The target is a cold-shock protein from Archaea.

Target sequence: MEGTVIKWVNTKGYGFIGVDDSDKDVFVHYSDVKSNERFISLKVGQRVKFEIEDTDKGPKAKNVELL

Starting antibody Fv, with VH and VL each numbered sequentially: VH: QVELVQSGAEVKKPGESLKISCKGSGYDFTNLIIGWVRQAPGKGLEWMGIIYVIYDYTRYSPSFQGQVTISADKSISTAYLQWSSLKASDTAMYYCATMIYSPRYYQYWGQGTLVTVSS VL: DIALTQPASVSGSPGQSITISCTGTSSDIKYLEYLSWYQQHPGKAPKLMIYDATKRPSGVSNRFSGSKSGNTASLTISGLQAEDEADYYCSSFDLRNRIVVFGGGTKLTVL

In silico complex, binder last:
Amino acid sequence: MEGTVIKWVNTKGYGFIGVDDSDKDVFVHYSDVKSNERFISLKVGQRVKFEIEDTDKGPKAKNVELL
Amino acid sequence: QVELVQSGAEVKKPGESLKISCKGSGYDFTNLIIGWVRQAPGKGLEWMGIIYVIYDYTRYSPSFQGQVTISADKSISTAYLQWSSLKASDTAMYYCATMIYSPRYYQYWGQGTLVTVSS
Amino acid sequence: DIALTQPASVSGSPGQSITISCTGTSSDIKYLEYLSWYQQHPGKAPKLMIYDATKRPSGVSNRFSGSKSGNTASLTISGLQAEDEADYYCSSFDLRNRIVVFGGGTKLTVL
């Protein structure tokens, strides 16, 4: 599924993705972002492709690819 | 079934701070998405924002961003709406509301908290 | 940005059917899939009557039905009763701005 990064907390390495065609915002942690970069810093407006995993702490994005 | 019980009516002066509460029961509070809705006297409903309790993640209507703070305390199953400095235009009824897994529509509503701000 | 427009008032007689409209300003009509209707009696909290355009929550009378056509959603109340006299609000989710929007409300009078 696809979405847009709507919030990124750079000092903590997490943020939220607004899922396309959905009212849901989904948590994303930098460790779940596929990148060749040593340090991952997403920007508000970044388009992403991802999967959603349901966890005890709510849904989160997995296998996140920058588009 | 979720039950939301709000704090009592408030009479305040401009410039005073205020924090009103919304206590949830009947469901795991941590999994709620709680919205706040304003209704000025004789006026319609206005969406103020939401909190995803599990992440302590808030979103605000542009009209209310920077005007209020939405928060929650999981240990006592309570959400809050807070002003640092009230204005007369903050006079309104304030509702908390939820639909357990959705931020877009609200099945369960608190009884409302009337806030009156007058000089 | 989505704005939802409702008539200020509608009226009907007991036993009649009435329809309240809610028209959005966006050319992208996807917001109608998320449209809800609320009933509010004076001094009371709103009550959800319809969600996702056409779905009725448990405990809501089947006299209340939701529909959509074009850029307009409609709430229809059949067999109008005195207790249906209330304010009615439509609401939707603005997918682009990711916010909830309410219509201005419609006062229903039962004559």

The structures and outcomes below are computed rather than measured, so read every effect on binding as a prediction.

## Round 1: VH Tyr52

VH p.Tyr52Lys, in CDR-H2, is disfavored by the calculation. The tyrosine forms a hydrogen bond to the backbone of target Asp25, whereas the lysine variant cannot be placed reliably on the target. Lysine can donate hydrogen bonds too, but its flexible chain may be a poor substitute for a hydroxyl held on a rigid ring. The starting design remains the template, meaning the best design so far, on which each replacement is made and against which it is judged.

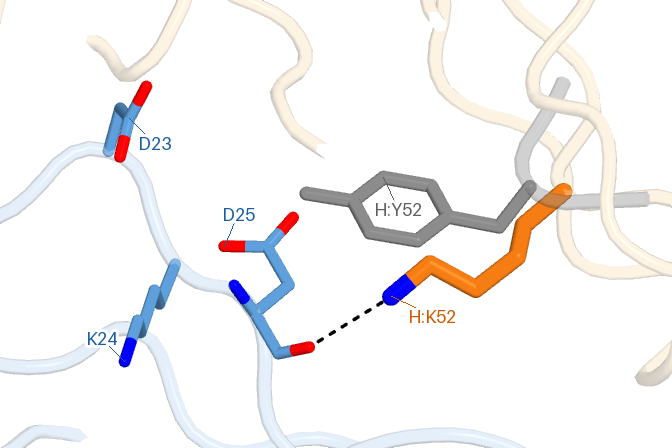
VH p.Tyr52Lys beside target Asp23, Lys24 and Asp25, with the old side chain in gray, the new one in orange and target residues in blue. These views use one predicted model apiece and draw its polar contacts as dashes; only those that persist from model to model count as bonds in the text.

## Round 2: VH Ser102

VH p.Ser102Glu, in CDR-H3, is predicted to make little difference. The serine hydrogen-bonds to target Asp23. Glutamate instead forms a salt bridge with target Lys24, but also brings its negative charge close to Asp23. Elsewhere, VL Tyr34 settles against target Asp23, and the backbone of VH Tyr101 loses its hydrogen bond to target Lys24. The gains and costs plausibly cancel, and the template keeps its serine.

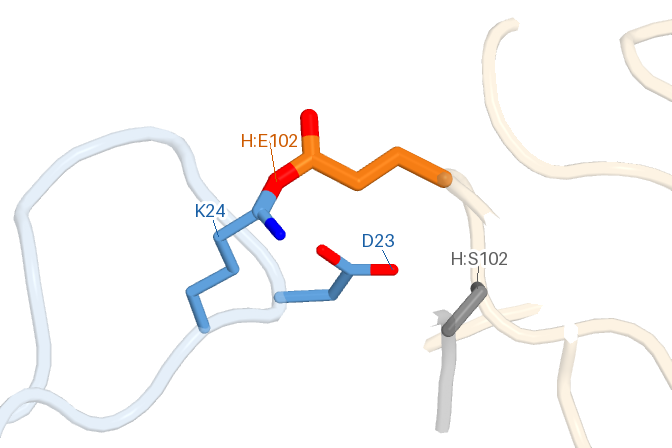
VH p.Ser102Glu near target Asp23 and Lys24, with the old binder superimposed on the new pose.

## Round 3: VL Arg98

In CDR-L3, VL p.Arg98Val is expected to hurt badly. The arginine rests against target Ile6 and Gly18, hydrogen-bonds to the target backbone at Val19, Ser22 and Lys24, and forms a salt bridge with target Asp25. With valine, the model finds no convincing arrangement of the complex. A short hydrocarbon lacks arginine's reach, charge and hydrogen-bond donors, which probably explains the size of the loss. Arginine stays.

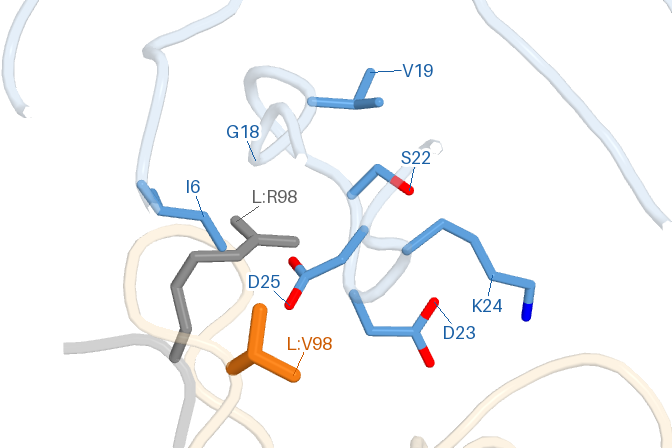
VL p.Arg98Val overlaid on the template's pose, with target Ile6, Gly18, Val19 and Ser22 through Asp25.

## Round 4: VL Phe93

The calculation is roughly neutral on VL p.Phe93Tyr, also in CDR-L3. Both rings lie against target Asp23, and the added hydroxyl picks up no new target partner. The hydrogen bonds from VH Tyr52 to target Asp25 and from VH Tyr101 to target Lys24 drop out without an evident penalty. Preserving the aromatic ring seems to be enough here, but with nothing gained, the template retains phenylalanine.

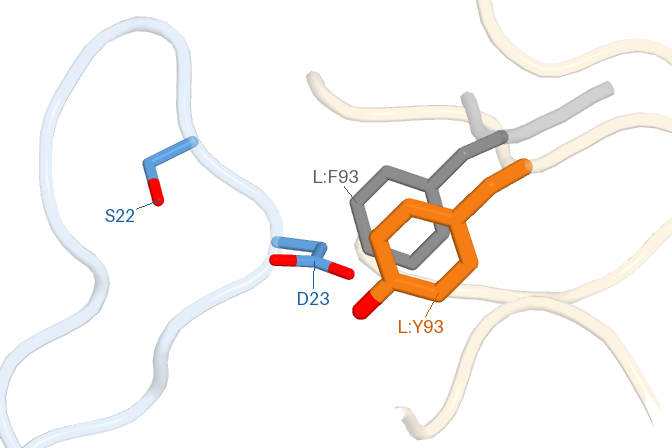
VL p.Phe93Tyr next to target Ser22 and Asp23.

## Round 5: VH Arg104

VH p.Arg104Ser, in CDR-H3, is favored by the calculation. The arginine touches target Asp23 and forms a salt bridge with it, but also sits near the positive charge of target Lys24. Serine stays in contact with Asp23 and offers a hydrogen bond in place of the salt bridge. Meanwhile, VL Tyr34 gains close contact with target Asp21, Ser22 and Asp23.

A likely reading is that the small, neutral side chain removes a repulsion and lets this target loop sit more snugly against the antibody. A salt bridge can cost more than it returns when a like charge lies next door. This variant becomes the template.

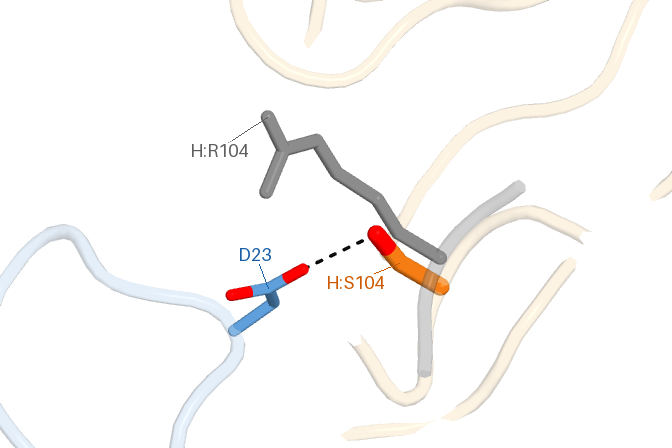
VH p.Arg104Ser beside target Asp23.

## Round 6: VH Tyr105

One position further along CDR-H3, VH p.Tyr105Ile leaves the prediction essentially unchanged. Neither side chain touches the target consistently, which may be why the position tolerates such a different shape. VH Pro103 gains contact with target Lys24, and VL Arg98 picks up a hydrogen bond to the backbone of target Val19, but these bring no clear advantage. The replacement is not carried forward.

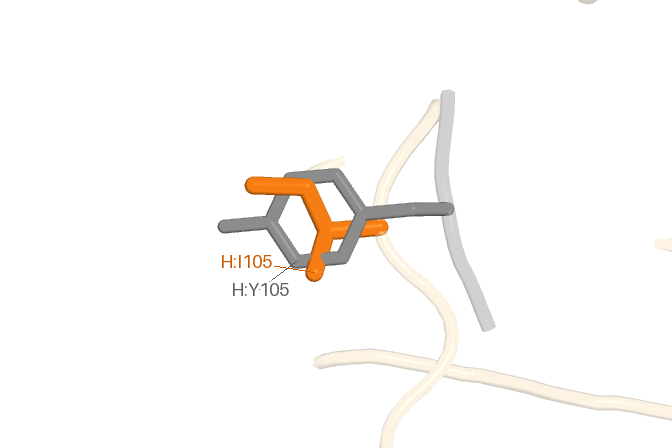
VH p.Tyr105Ile, with no target residue near enough to draw.

## Round 7: VH Ser104

VH p.Ser104Val is expected to hurt. Valine still touches target Asp23, but has no hydroxyl to reproduce the serine's hydrogen bond. VH Tyr52 also loses its bond to the backbone of target Asp25, and VL Tyr34 no longer rests against target Asp21. Being compact and uncharged is apparently only part of what suits serine to this site, with its polar group likely mattering too. The template keeps VH Ser104.

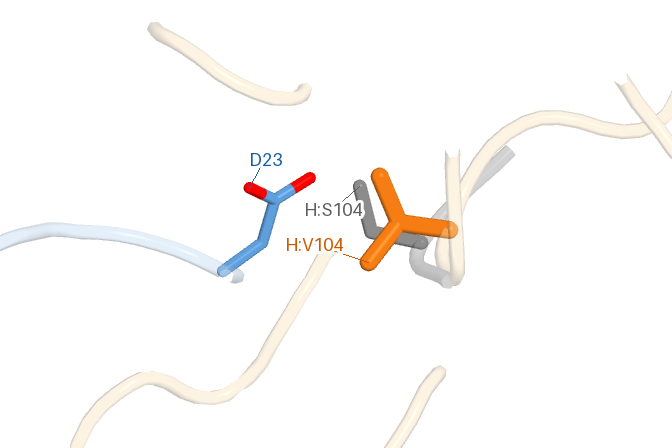
VH p.Ser104Val beside target Asp23.

## Round 8: VH Pro103

VH p.Pro103Gly, in CDR-H3, comes out about level with the template. Proline sits against target Asp23, while glycine only grazes Asp23 and Lys24. In exchange, the backbone of neighboring VH Ser104 gains a hydrogen bond to target Asp23. A more flexible loop may recover through its backbone what it loses with the proline ring. Proline is retained.

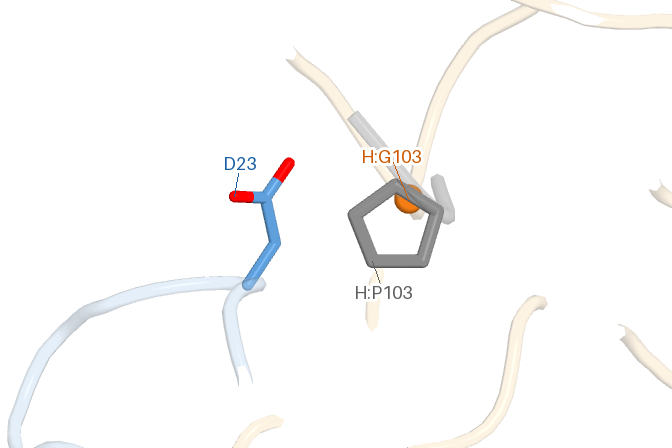
VH p.Pro103Gly shown with target Asp23.

## Round 9: VL Arg98

The calculation strongly disfavors VL p.Arg98Pro. In the current template, the arginine contacts target Ile6 and Gly18, bonds to the backbone of target Ser22 and Lys24, and pairs with target Asp25. The proline variant yields no trustworthy binding geometry. Proline cannot supply those polar interactions and may also distort CDR-L3, although the valine result suggests that losing arginine is damaging enough. The template is unchanged.

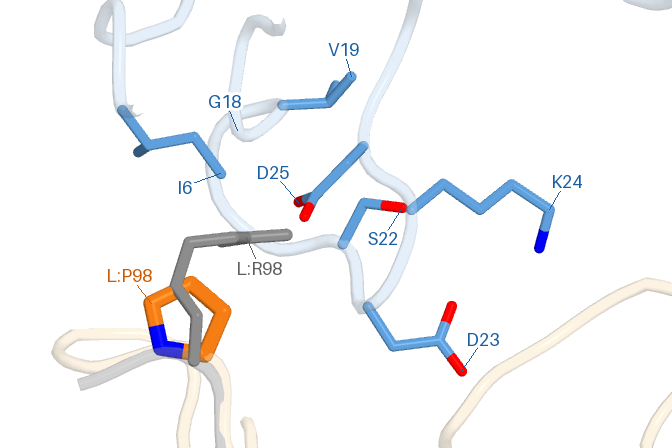
VL p.Arg98Pro superimposed on the template's pose, among target Ile6, Gly18, Val19 and Ser22 through Asp25.

## Round 10: VL Phe93

VL p.Phe93Leu is expected to hurt a great deal. Phenylalanine lies against target Asp23, and with leucine the antibody's placement becomes uncertain. That modest contact alone does not explain so large an effect. Since tyrosine is tolerated and leucine is not, the flat ring may matter more than hydrophobicity, perhaps by supporting the shape of the binding site. Phenylalanine stays.

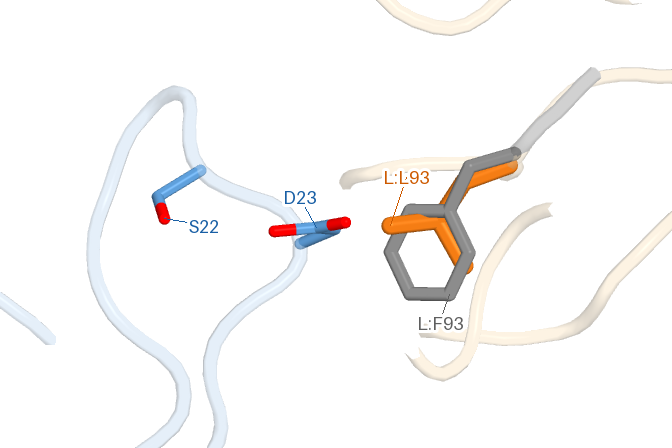
VL p.Phe93Leu near target Ser22 and Asp23.

## Round 11: VL Phe93

VL p.Phe93Ser is heavily disfavored by the calculation. It removes the ring that meets target Asp23, and no dependable model of the complex emerges. A hydroxyl can suit an aspartate, as at VH position 104, but here serine probably leaves a gap where a broad surface is needed. Binder positions facing the same target residue can call for quite different chemistry. The replacement is set aside.

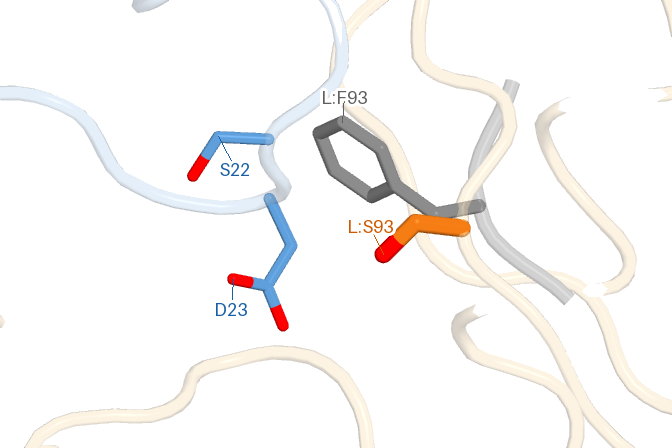
VL p.Phe93Ser alongside target Ser22 and Asp23.

## Round 12: VL Arg98

VL p.Arg98Ser is expected to hurt severely. Where arginine links the target's Ser22 and Lys24 backbone with its Ile6, Gly18 and Asp25, the serine variant has no reliably predicted fit. Serine can form hydrogen bonds, but it is uncharged and presumably too short to span this patch. Together with valine and proline, it points to a need for both length and a charged, hydrogen-bonding tip. The template holds on to arginine.

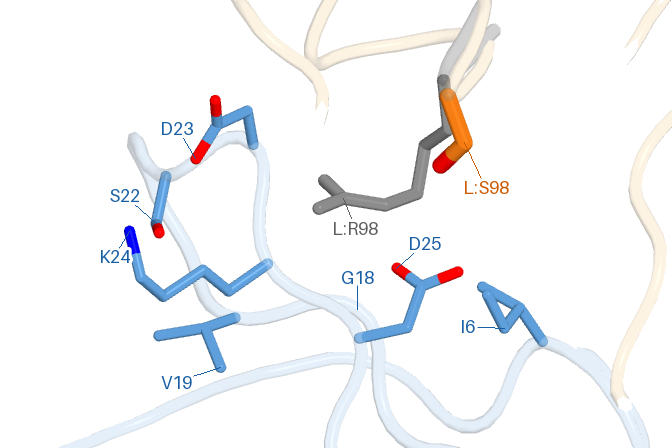
VL p.Arg98Ser placed on the template's pose, with target Ile6, Gly18, Val19 and Ser22 through Asp25.

## Round 13: VH Ser104

The calculation disfavors VH p.Ser104Lys. Lysine still touches target Asp23, but hydrogen-bonds to it through the binder's backbone, where serine uses its side chain, and no salt bridge appears. VL Arg98 gains a bond to the backbone of target Val19, while VL Tyr34 stops resting against target Asp21. With arginine, valine and lysine all ranking below serine, this position seems to prefer a small side chain that can itself bond to Asp23. Serine remains in the template.

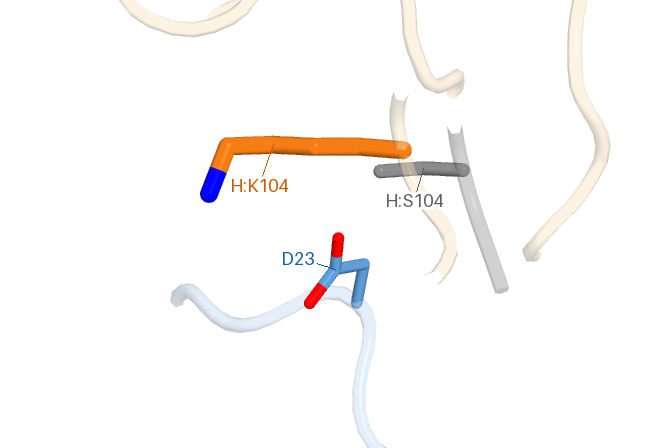
VH p.Ser104Lys next to target Asp23.

## Round 14: VH Tyr55

In CDR-H2, VH p.Tyr55Asp is strongly disfavored by the calculation. The tyrosine nestles against Phe16 and Phe27 on the target's strands and hydrogen-bonds to the backbone of target Pro59. With aspartate, the model cannot settle on a credible complex. A short, charged side chain is probably a poor partner for this aromatic patch, since it covers little surface and is costly to remove from water. Tyrosine is kept.

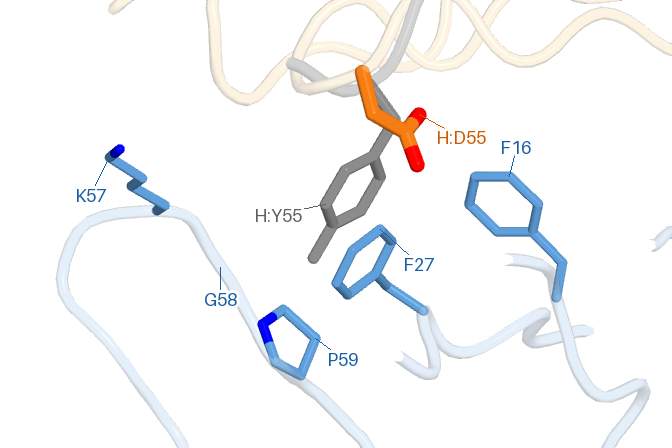
VH p.Tyr55Asp overlaid on the template's pose, with target Phe16, Phe27, Lys57, Gly58 and Pro59.

## Round 15: VL Glu33

VL p.Glu33Lys, in CDR-L1, is expected to help. The glutamate has no persistent target contact, and the lysine only brushes target Asp21. Nearby contacts shift: VL Lys30 and VL Tyr34 stop pressing against Asp21, and the hydrogen bond from VL Tyr34 moves along the target backbone from Asp21 to Asp23.

These direct contacts do not readily account for the gain. One plausible explanation is electrostatic, as a negative charge becomes a positive one near the acidic loop carrying target Asp21 and Asp23. The replacement joins VH p.Arg104Ser in the template.

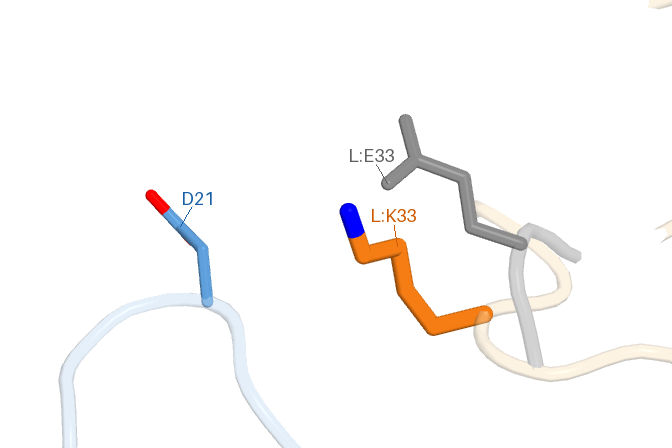
VL p.Glu33Lys shown with target Asp21.

## Round 16: VL Phe93

VL p.Phe93Lys is disfavored by a wide margin. Lysine preserves the contact with target Asp23 and adds a hydrogen bond to its backbone. VH Pro103 also gains contact with target Lys24, and VL Lys30 and VL Tyr34 re-engage target Asp21. However, VH Arg59 loses its salt bridge with target Asp25, and VL Leu95 comes away from target Asp21 and Ser22. These losses fit the idea that the aromatic ring organizes the surrounding interface. The template keeps phenylalanine.

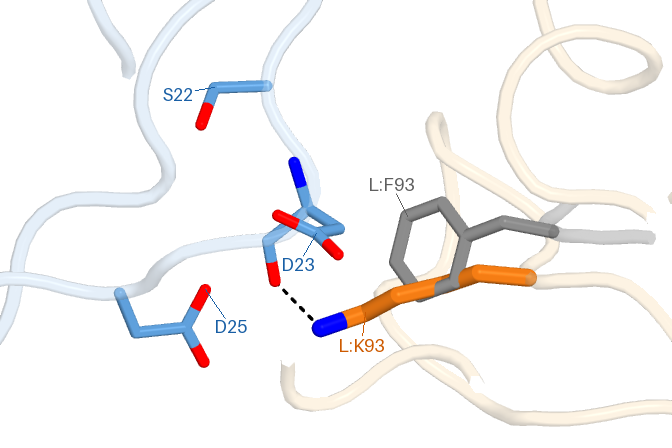
VL p.Phe93Lys near target Ser22, Asp23 and Asp25.

## Round 17: VH Asn31

The calculation favors VH p.Asn31Lys, in CDR-H1. Neither asparagine nor lysine makes lasting contact with the target, and the change seen at the interface is that VH Pro103 now rests against target Lys24. The contacts leave the gain largely unexplained. Longer-range attraction to the target's acidic residues or a subtle loop adjustment could contribute. The lysine is carried into the template.

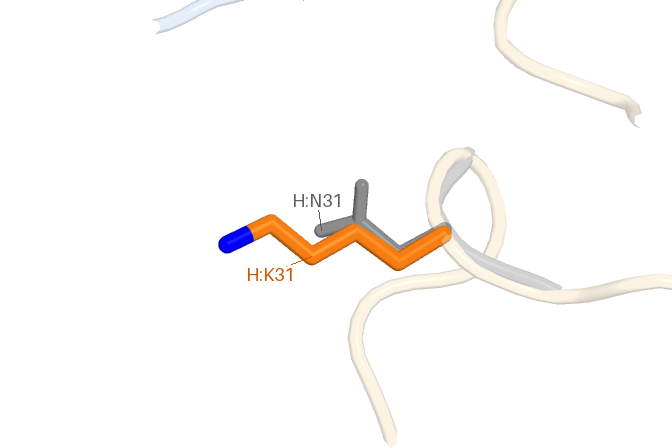
VH p.Asn31Lys, with no target residue close enough to appear.

## What the predictions favor

The best design overall is the template after round 17, carrying VH p.Asn31Lys + VH p.Arg104Ser + VL p.Glu33Lys. The calculation strongly favors it over the start and predicts its interface with confidence.

Final design: VH: QVELVQSGAEVKKPGESLKISCKGSGYDFTKLIIGWVRQAPGKGLEWMGIIYVIYDYTRYSPSFQGQVTISADKSISTAYLQWSSLKASDTAMYYCATMIYSPSYYQYWGQGTLVTVSS VL: DIALTQPASVSGSPGQSITISCTGTSSDIKYLKYLSWYQQHPGKAPKLMIYDATKRPSGVSNRFSGSKSGNTASLTISGLQAEDEADYYCSSFDLRNRIVVFGGGTKLTVL

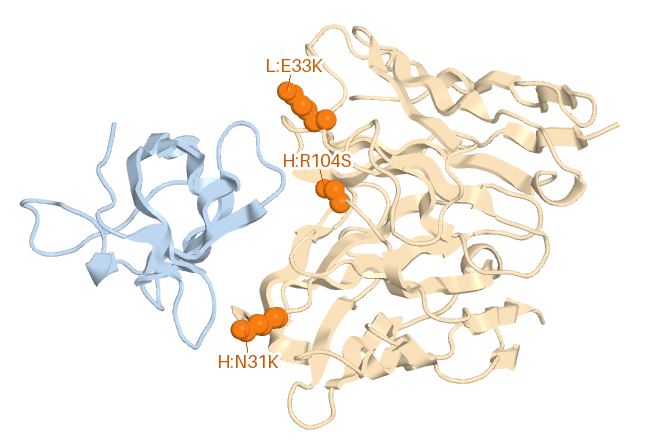
The whole final complex, with the target in pale blue, the binder in pale orange and the side chains that differ from the start as orange spheres.

The predictions favor a binder that grips the target from Asp21 to Asp25 while covering the aromatic patch at target Phe16 and Phe27. Along the acidic stretch, VL position 98 calls for arginine, which reaches both the target backbone and Asp25. VL position 93 needs an aromatic ring, either phenylalanine or tyrosine, and VH position 104 does best with a small, polar serine facing target Asp23. In CDR-H2, VH Tyr55 covers the aromatic patch and VH Tyr52 bonds to the backbone of target Asp25. VH Ile54, Tyr57 and Arg59 and VL Tyr34 and Leu95 also line the modeled interface, though no replacement tests them.

Around this core, lysine is favored at VL position 33 and VH position 31, while VH positions 102, 103 and 105 tolerate the replacements tried without benefiting. Positive charge is no general recipe, since lysine is disfavored at VH positions 52 and 104 and at VL position 93. The predictions argue against shortening VL Arg98, removing the rings of VL Phe93, VH Tyr52 or VH Tyr55, and placing a long, positive side chain at VH position 104, where target Lys24 lies beside Asp23.